User: The target is a PRC-barrel domain containing protein from Bradyrhizobium, possibly just one domain of it: MQLVKHRAIVILREHVQAEAELVGRAAVLTDGTAGTVDGVFLDESHGLRISIRGHIGKWPISTIRMLQQ

My starting binder is this nanobody: QVQLVESGGGLVQAGGSLRLSCAASRRIFNEYNTAWFRQAPGKEREFVAKIYSLGNVTTYGDSVKGRFTISRDNAEYLVYLQMDSLKPEDTAVYYCAASRGIDGNRRWRYYDYWGQGTQVTVSS

Backbone model:
């Protein structure tokens, strides 16, 4: 039980770190969508997806072409 | 029914400190994770900090990291935001919010419960 709880905490920390690294950054995606990252989400197919301010949808992190501050 | 109530806002000089409190119902405190957002006039709500009940994991917005500290008081069902080295740019209404999810945390639309807000004004 303690090992499983420890692994859950590690996963949570990695996710919050990904949010800290990505949210607020300007991104250009492979489909040409561009804007500020405003969310990071867990995804069963792609690991992580992001959302872009003012756009409906979530994009796999693998579709980020450019990422700037 | 009231689920979250902020308190502790006020007027403070730049460089000063202030502590905000968020009082939660027992259910919300135990079942949800609590965050602080802030909103200045004409701006969208900005993520400030979040604390999880699991492991007391914390995360901070870039503009407040190193200056603000989020913490929990489990006996009183309170979440605190200690704000140090305050700047005029920190002037905003501060909101306590709660969600169950572990992802999308910086996006205000993903929070289920919100307090009424407390005004913080930092004068130069």
């Amino acid at each position: 039980m303690q090992l499983v709880k420890h692994r859950a905490i590690v996963i949570l920390r990695e996710h919050v770190q990904a949010e800290a690294e990505l949210v607020g950054r300007a991104a250009v995606l492979t489909d040409g969508t561009a804007g500020t990252v405003d969310g990071v989400f867990l995804d069963e197919s792609h690991g992580l997806r992001i959302s872009i301010r003012g756009h409906i949808g979530k994009w796999p992190i693998s579709t980020i072409r450019m990422l700037q501050q | 029914q009231v689920q979250l109530v902020e308190s502790g806002g006020g007027l403070v000089q730049a460089g000063g400190s202030l502590r905000l409190s968020c009082a939660a119902s027992r259910r919300i405190f135990n079942e949800y994770n609590t965050a602080w957002f802030r909103q200045a006039p004409g701006k969208e709500r900005e993520f400030v900090a979040k604390i999880y009940s699991l492991g007391n994991v914390t995360t901070y917005g870039d503009s407040v990291k190193g200056r603000f500290t989020i913490s929990r008081d489990n006996a009183e069902y309170l979440v605190y935001l200690q704000m140090d080295s305050l700047k005029p740019e920190d002037t905003a209404v501060y909101y306590c919010a709660a969600s169950r999810g572990i992802d999308g945390n910086r996006r205000w639309r993903y929070y289920d419960y919100w307090g009424q807000g407390t005004q913080v004004t930092v004068s130069s």

Where does it sit?

Advisor: It spans a helical stretch and neighbouring strands. The binder's CDR2 lies against target helix residues including I9, L12 and V16. CDR3 reaches target H15 and E19, and the strand residues from D38 to L42. Numbering runs sequentially along each chain, without an antibody scheme. The structures and binding effects are a model's plausible estimates, and none has been measured.

User: For the first round, does N105I with R107P do anything to binding? Binder N105 hydrogen-bonds to target E19, while R107 makes a salt bridge with target D38 and a hydrogen bond to target S51.

Advisor: Not really; the prediction is about neutral, so the parent sequence, meaning the best so far, stays. I105 touches target V16 and E19, keeping a backbone hydrogen bond, and P107 rests on target D38 and G39. New salt bridges from binder R106 and R109 to target E19 and D38, respectively, may offset the lost polar contacts.

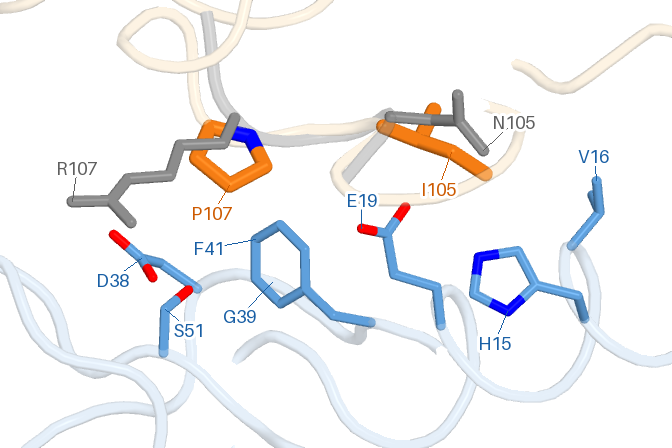
Binder mutations N105I and R107P, with old side chains gray, new ones orange, and target residues including V16, E19 and D38 blue. Each close-up shows one of several predicted models, with close polar atoms joined by dashes; a bond that most other predictions lack is treated as absent in the text.

User: I'm thinking about W108P with Y110S. W108 has no stable contact, and Y110 leans on target F41. Worth it?

Advisor: Probably, yes. A gain in binding is predicted, and both mutations join the parent sequence. S110 only grazes target F41, while binder R107 now lies against that ring and gives up its salt bridge. The loop may settle more favorably, though neither mutation can be credited alone.

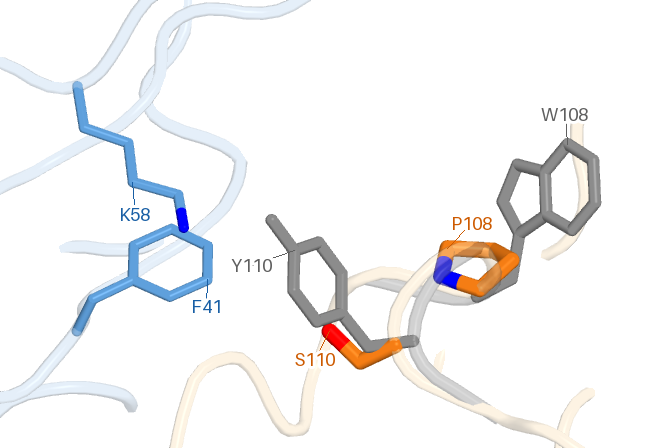
Binder W108P and Y110S, with target F41 and K58.

User: How should Y52N with G55Q rank against the parent sequence? Y52 sits on target L12 and V16, and G55 just brushes target I9.

Advisor: Far below it in predicted binding, so both are dropped. The model cannot place this variant reliably, leaving no contacts to read. Losing an aromatic ring over two hydrophobic helix residues is a plausible cause.

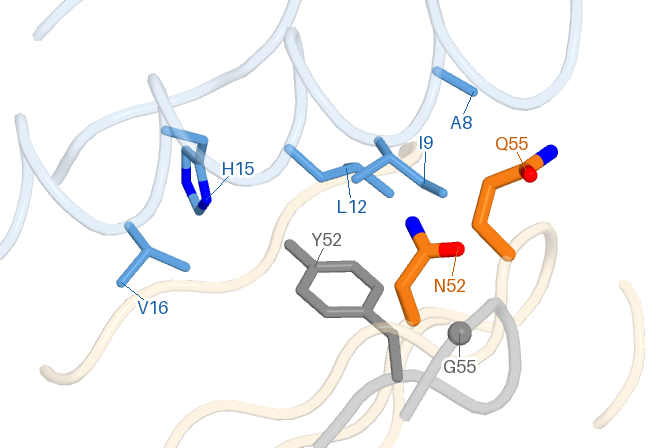
Binder Y52N and G55Q, with target I9, L12 and V16.

User: Is Y52D, L54W and V57W an improvement or a regression? Alongside Y52, L54 touches target A8, I9 and L12, and V57 touches target L12 and R13.

Advisor: A large predicted regression, and the parent sequence stands. Again there is no dependable pose. Aspartate would put charge on a hydrophobic patch, and two tryptophans may crowd the helix.

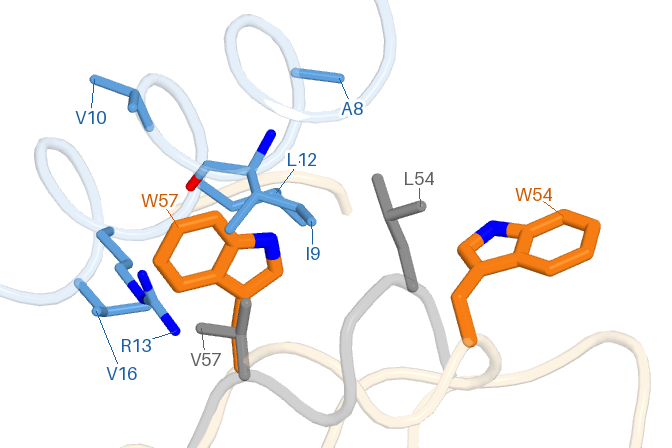
Binder L54W and V57W laid onto the earlier design's pose, with target A8, I9, L12 and R13.

User: How's binding affected by N105F with R107A? N105 bonds to target E19, and R107 currently contacts target D38, G39, F41 and S51.

Advisor: Very negatively in the prediction, so neither is kept. The binder's placement is uncertain, but alanine probably covers too little of the strand, and phenylalanine may be too bulky beside target E19.

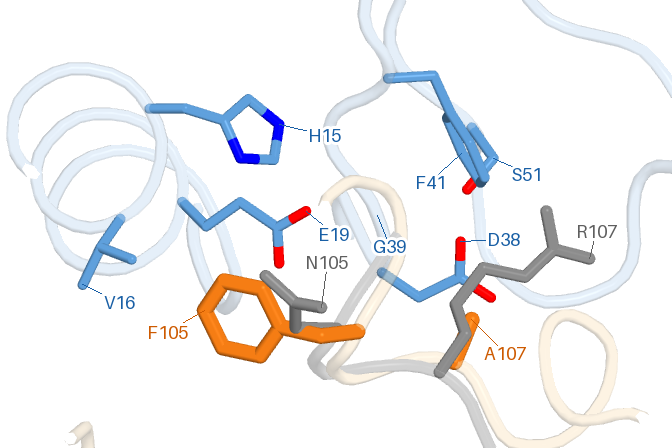
Binder N105F and R107A, with target E19, D38 and F41.

User: Does combining L54I, G55L and N105W change anything? L54 meets target A8, I9 and L12, G55 skims target I9, and N105 bonds to target E19.

Advisor: Yes, it sharply weakens predicted binding and is discarded. No trustworthy pose emerges. A large ring at 105 is again a suspect, though the CDR2 mutations could equally be responsible.

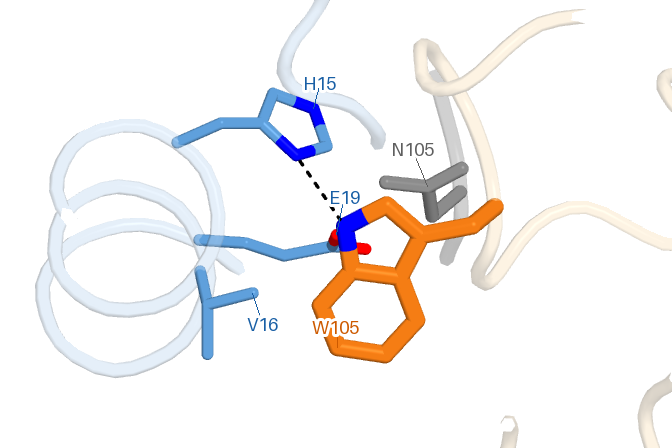
Binder N105W, with target H15, V16 and E19.

User: Is E31D, N105D and R107H worth making? E31, in CDR1, has no lasting contact; N105 holds target E19, and R107 lies across the target strand.

Advisor: Probably not; binding is predicted to fall, so the parent sequence stays. D105 keeps a backbone hydrogen bond but brings its negative charge near target E19, and H107 scarcely reaches target D38. Repulsion and lost packing may both contribute.

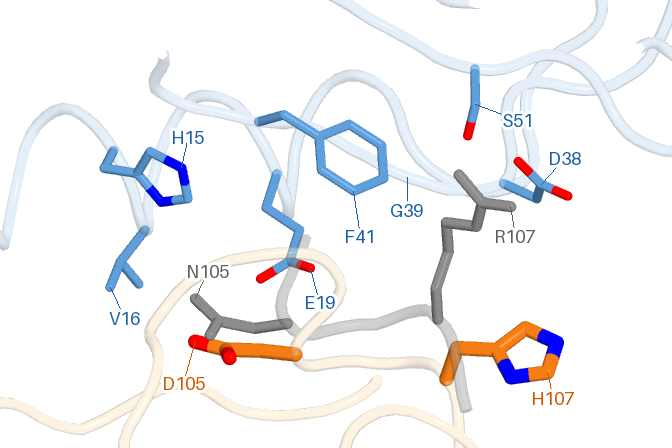
Binder N105D and R107H, with target E19, D38 and F41.

User: Where does R106K rank? That arginine stretches along target E19, A20 and V23.

Advisor: Below the parent sequence in modelled binding, so arginine stays. Lysine retains only target V23. Since the charge is unchanged, arginine's longer reach and broad, flat end seem to be what matter.

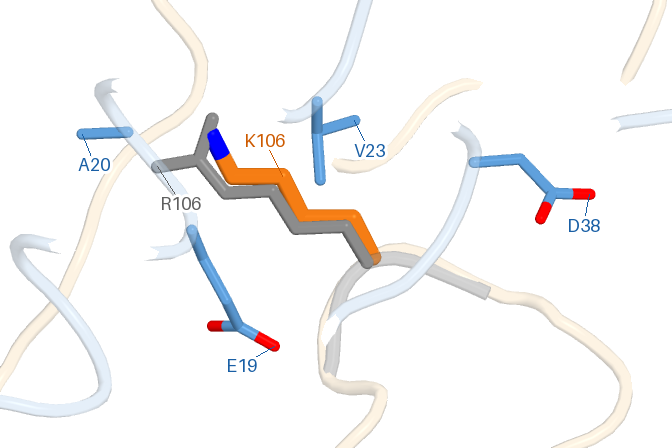
Binder R106K, with target E19, A20 and V23.

User: Improvement or regression for S53T, N105T and R107L? S53 makes no regular contact, N105 bonds to target E19, and R107 covers target D38, G39 and F41 while bonding to target S51.

Advisor: A predicted improvement, and all three enter the parent sequence. T53 still makes no regular contact, and T105 preserves the hydrogen bonds to target E19. L107 covers the same three strand residues without the bond to target S51. That suggests nonpolar packing suffices at 107, although this round doesn't isolate the source of the gain.

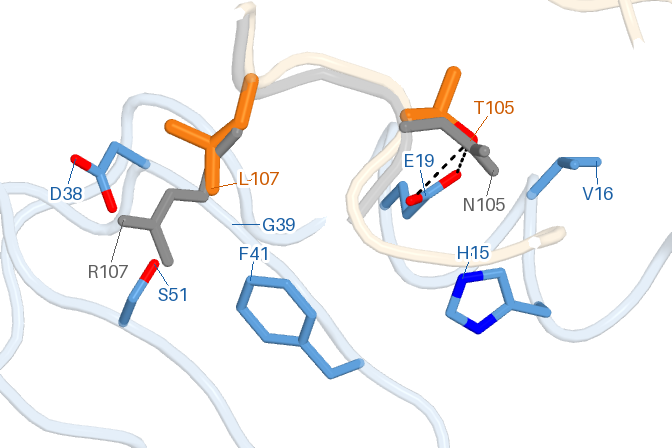
Binder N105T and R107L, with target E19, D38, G39 and F41.

User: How is binding affected by Y52F, G104E and L107E? Y52 covers target L12 and V16, G104's backbone bonds to target E19 and V40, and L107 rests on the strand.

Advisor: Negatively, the model predicts, so none carries forward. F52 keeps both helix contacts. E104 touches target F41 but loses the backbone pairing with target V40, and E107 has no stable contact. Extra acids probably suit this surface poorly, given target D38 nearby.

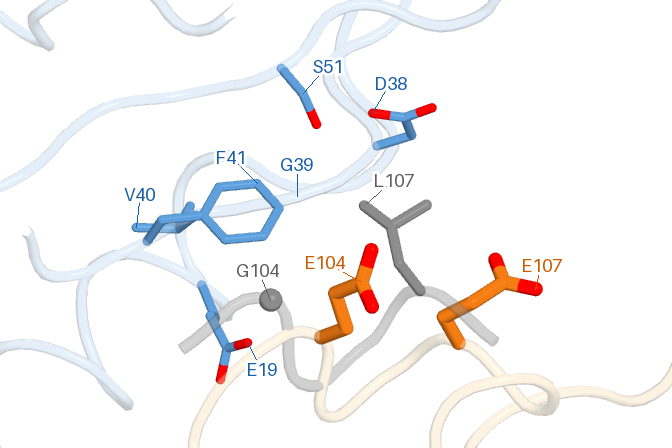
Binder G104E and L107E, with target E19, D38, V40 and F41.

User: Does G104W alone do anything? It replaces that same glycine bonded to target E19 and V40.

Advisor: Yes, it weakens predicted binding, so glycine stays. Tryptophan reaches target D38, F41 and S51, but both backbone bonds disappear. Binder D103 also loses its bond to target L42, and L107 loses much of its packing. Glycine likely lets the loop approach the strand more closely than a large side chain allows.

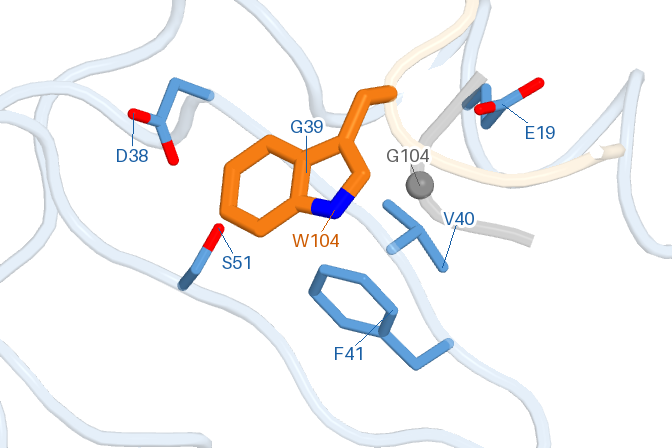
Binder G104W, with target D38, V40, F41 and S51.

User: What about T105L, where threonine hydrogen-bonds to target E19? Worth it?

Advisor: Probably, yes. Stronger binding is predicted, and this becomes the parent sequence. L105 itself hardly touches target E19, but binder K50 gains a salt bridge to it and R106 packs against it. Binder V57 also picks up target V16. The benefit looks indirect, perhaps from freeing the glutamate to pair with lysine.

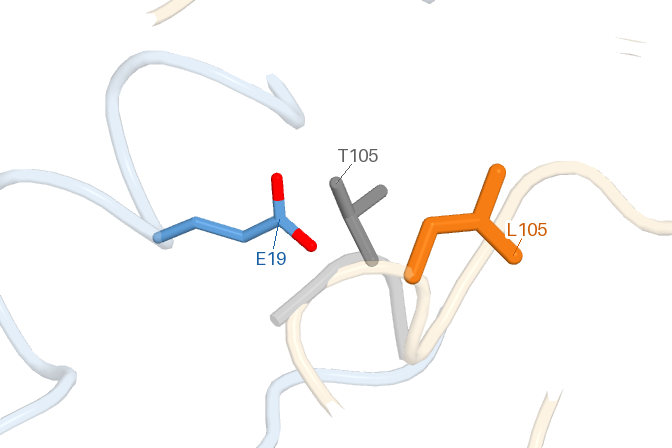
Binder T105L, with target E19.

User: How should Y52W rank? The tyrosine still lies over target L12 and V16.

Advisor: Far below the parent sequence in predicted binding, so it is dropped. Tryptophan touches the same pair, but binder V57 loses target V16 and binder I102 loses target L12. The larger ring may hold its neighbours away from the helix.

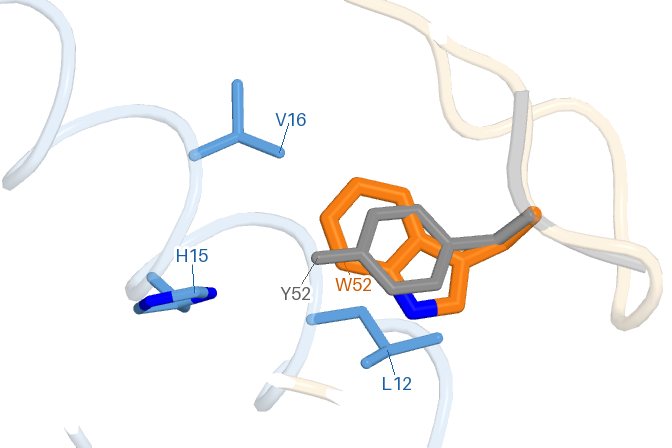
Binder Y52W, with target L12, H15 and V16.

User: Is Y52F, L54V and D103S a step forward or back? Y52 and L54 together cover target A8, I9, L12 and V16. D103 touches target F41 and L42, bonding to the latter's backbone.

Advisor: A step back in the prediction, leaving the parent sequence unchanged. F52 and S103 preserve the old contacts, and S103 adds target H15. V54 reaches only target L12, so the shorter side chain is a likely, though unisolated, cause.

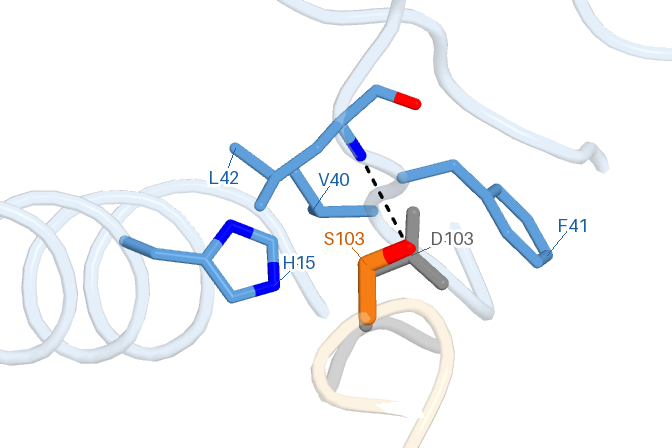
Binder D103S, with target H15, F41 and L42.

User: And how's binding affected when Y52F and L54V come with I102T? I102 spans target L12 and L42.

Advisor: A steep fall is predicted, so these are discarded too. F52 and V54 behave as in the previous round, while T102 only brushes target H15 and L42. The bigger loss suggests that isoleucine's hydrophobic bridge between helix and strand matters.

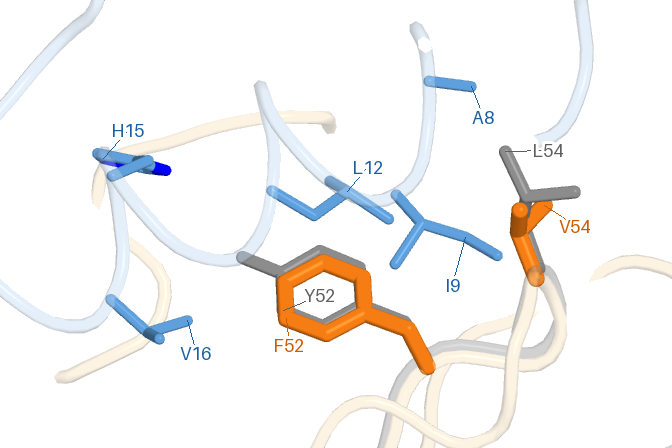
Binder Y52F and L54V, with target A8, I9, L12 and V16.

User: Do N56G, L107N and S110Y together make any difference? N56 and S110 lack stable contacts, while L107 covers target D38, G39 and F41.

Advisor: Yes, predicted binding is much weaker, and the parent sequence stays. N107 trades its packing for a hydrogen bond to target D38, and binder K50 loses its salt bridge. Y110 regains target F41, which apparently cannot compensate.

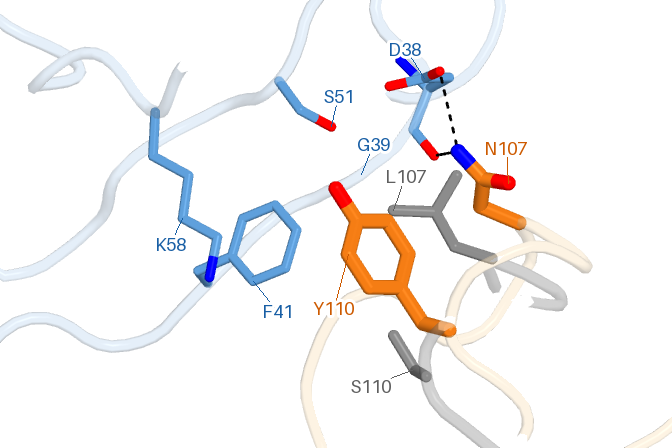
Binder L107N and S110Y, with target D38, G39 and F41.

User: Would T59Q be worthwhile? T59, in CDR2, touches target V16.

Advisor: Not for binding; little change is expected, so threonine stays. Glutamine keeps the contact and adds a hydrogen bond to the backbone of target V16, but binder V57 loses touch with that residue. The effects may cancel.

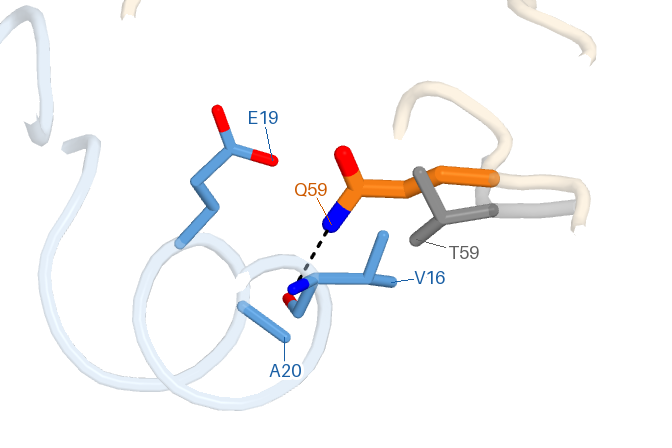
Binder T59Q, with target V16, E19 and A20.

User: Which design comes out best?

Advisor: The one carrying S53T, N105L, R107L, W108P and Y110S relative to the start: QVQLVESGGGLVQAGGSLRLSCAASRRIFNEYNTAWFRQAPGKEREFVAKIYTLGNVTTYGDSVKGRFTISRDNAEYLVYLQMDSLKPEDTAVYYCAASRGIDGLRLPRSYDYWGQGTQVTVSS

It is predicted to bind far better than the starting nanobody, with moderate confidence in the modelled interface.

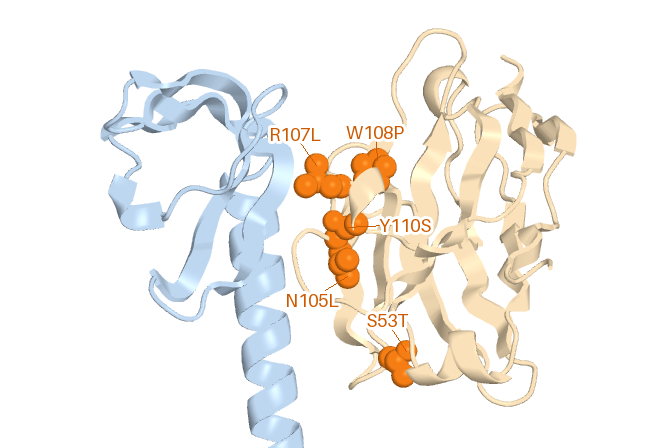
The whole final complex, with the target pale blue, the binder pale orange, and side chains that differ from the start as orange spheres.

User: So what does this target want from a binder?

Advisor: The predictions favor closely fitted hydrophobic cover of target A8, I9, L12 and V16, supplied by binder Y52, L54 and V57, with I102 bridging to target L42. Binder position 59 accepts threonine or glutamine.

Along the strand, they favor glycine at 104 for backbone pairing with target V40, a hydrogen bond from 103 to the backbone of target L42, and a side chain such as leucine at 107 lying across target D38, G39 and F41. Around target E19, they prefer binder K50 and R106 as partners, with leucine over threonine at 105. Proline at 108 and serine at 110 are favored as a pair, despite little direct contact.

The clearest things to avoid are tryptophan at 52 or 104 and lysine at 106. With less certainty, because those mutations come in groups, the predictions also disfavor small polar residues at 52 or 102, valine at 54, aromatic or acidic residues at 105, and anything at 107 that gives up the strand packing.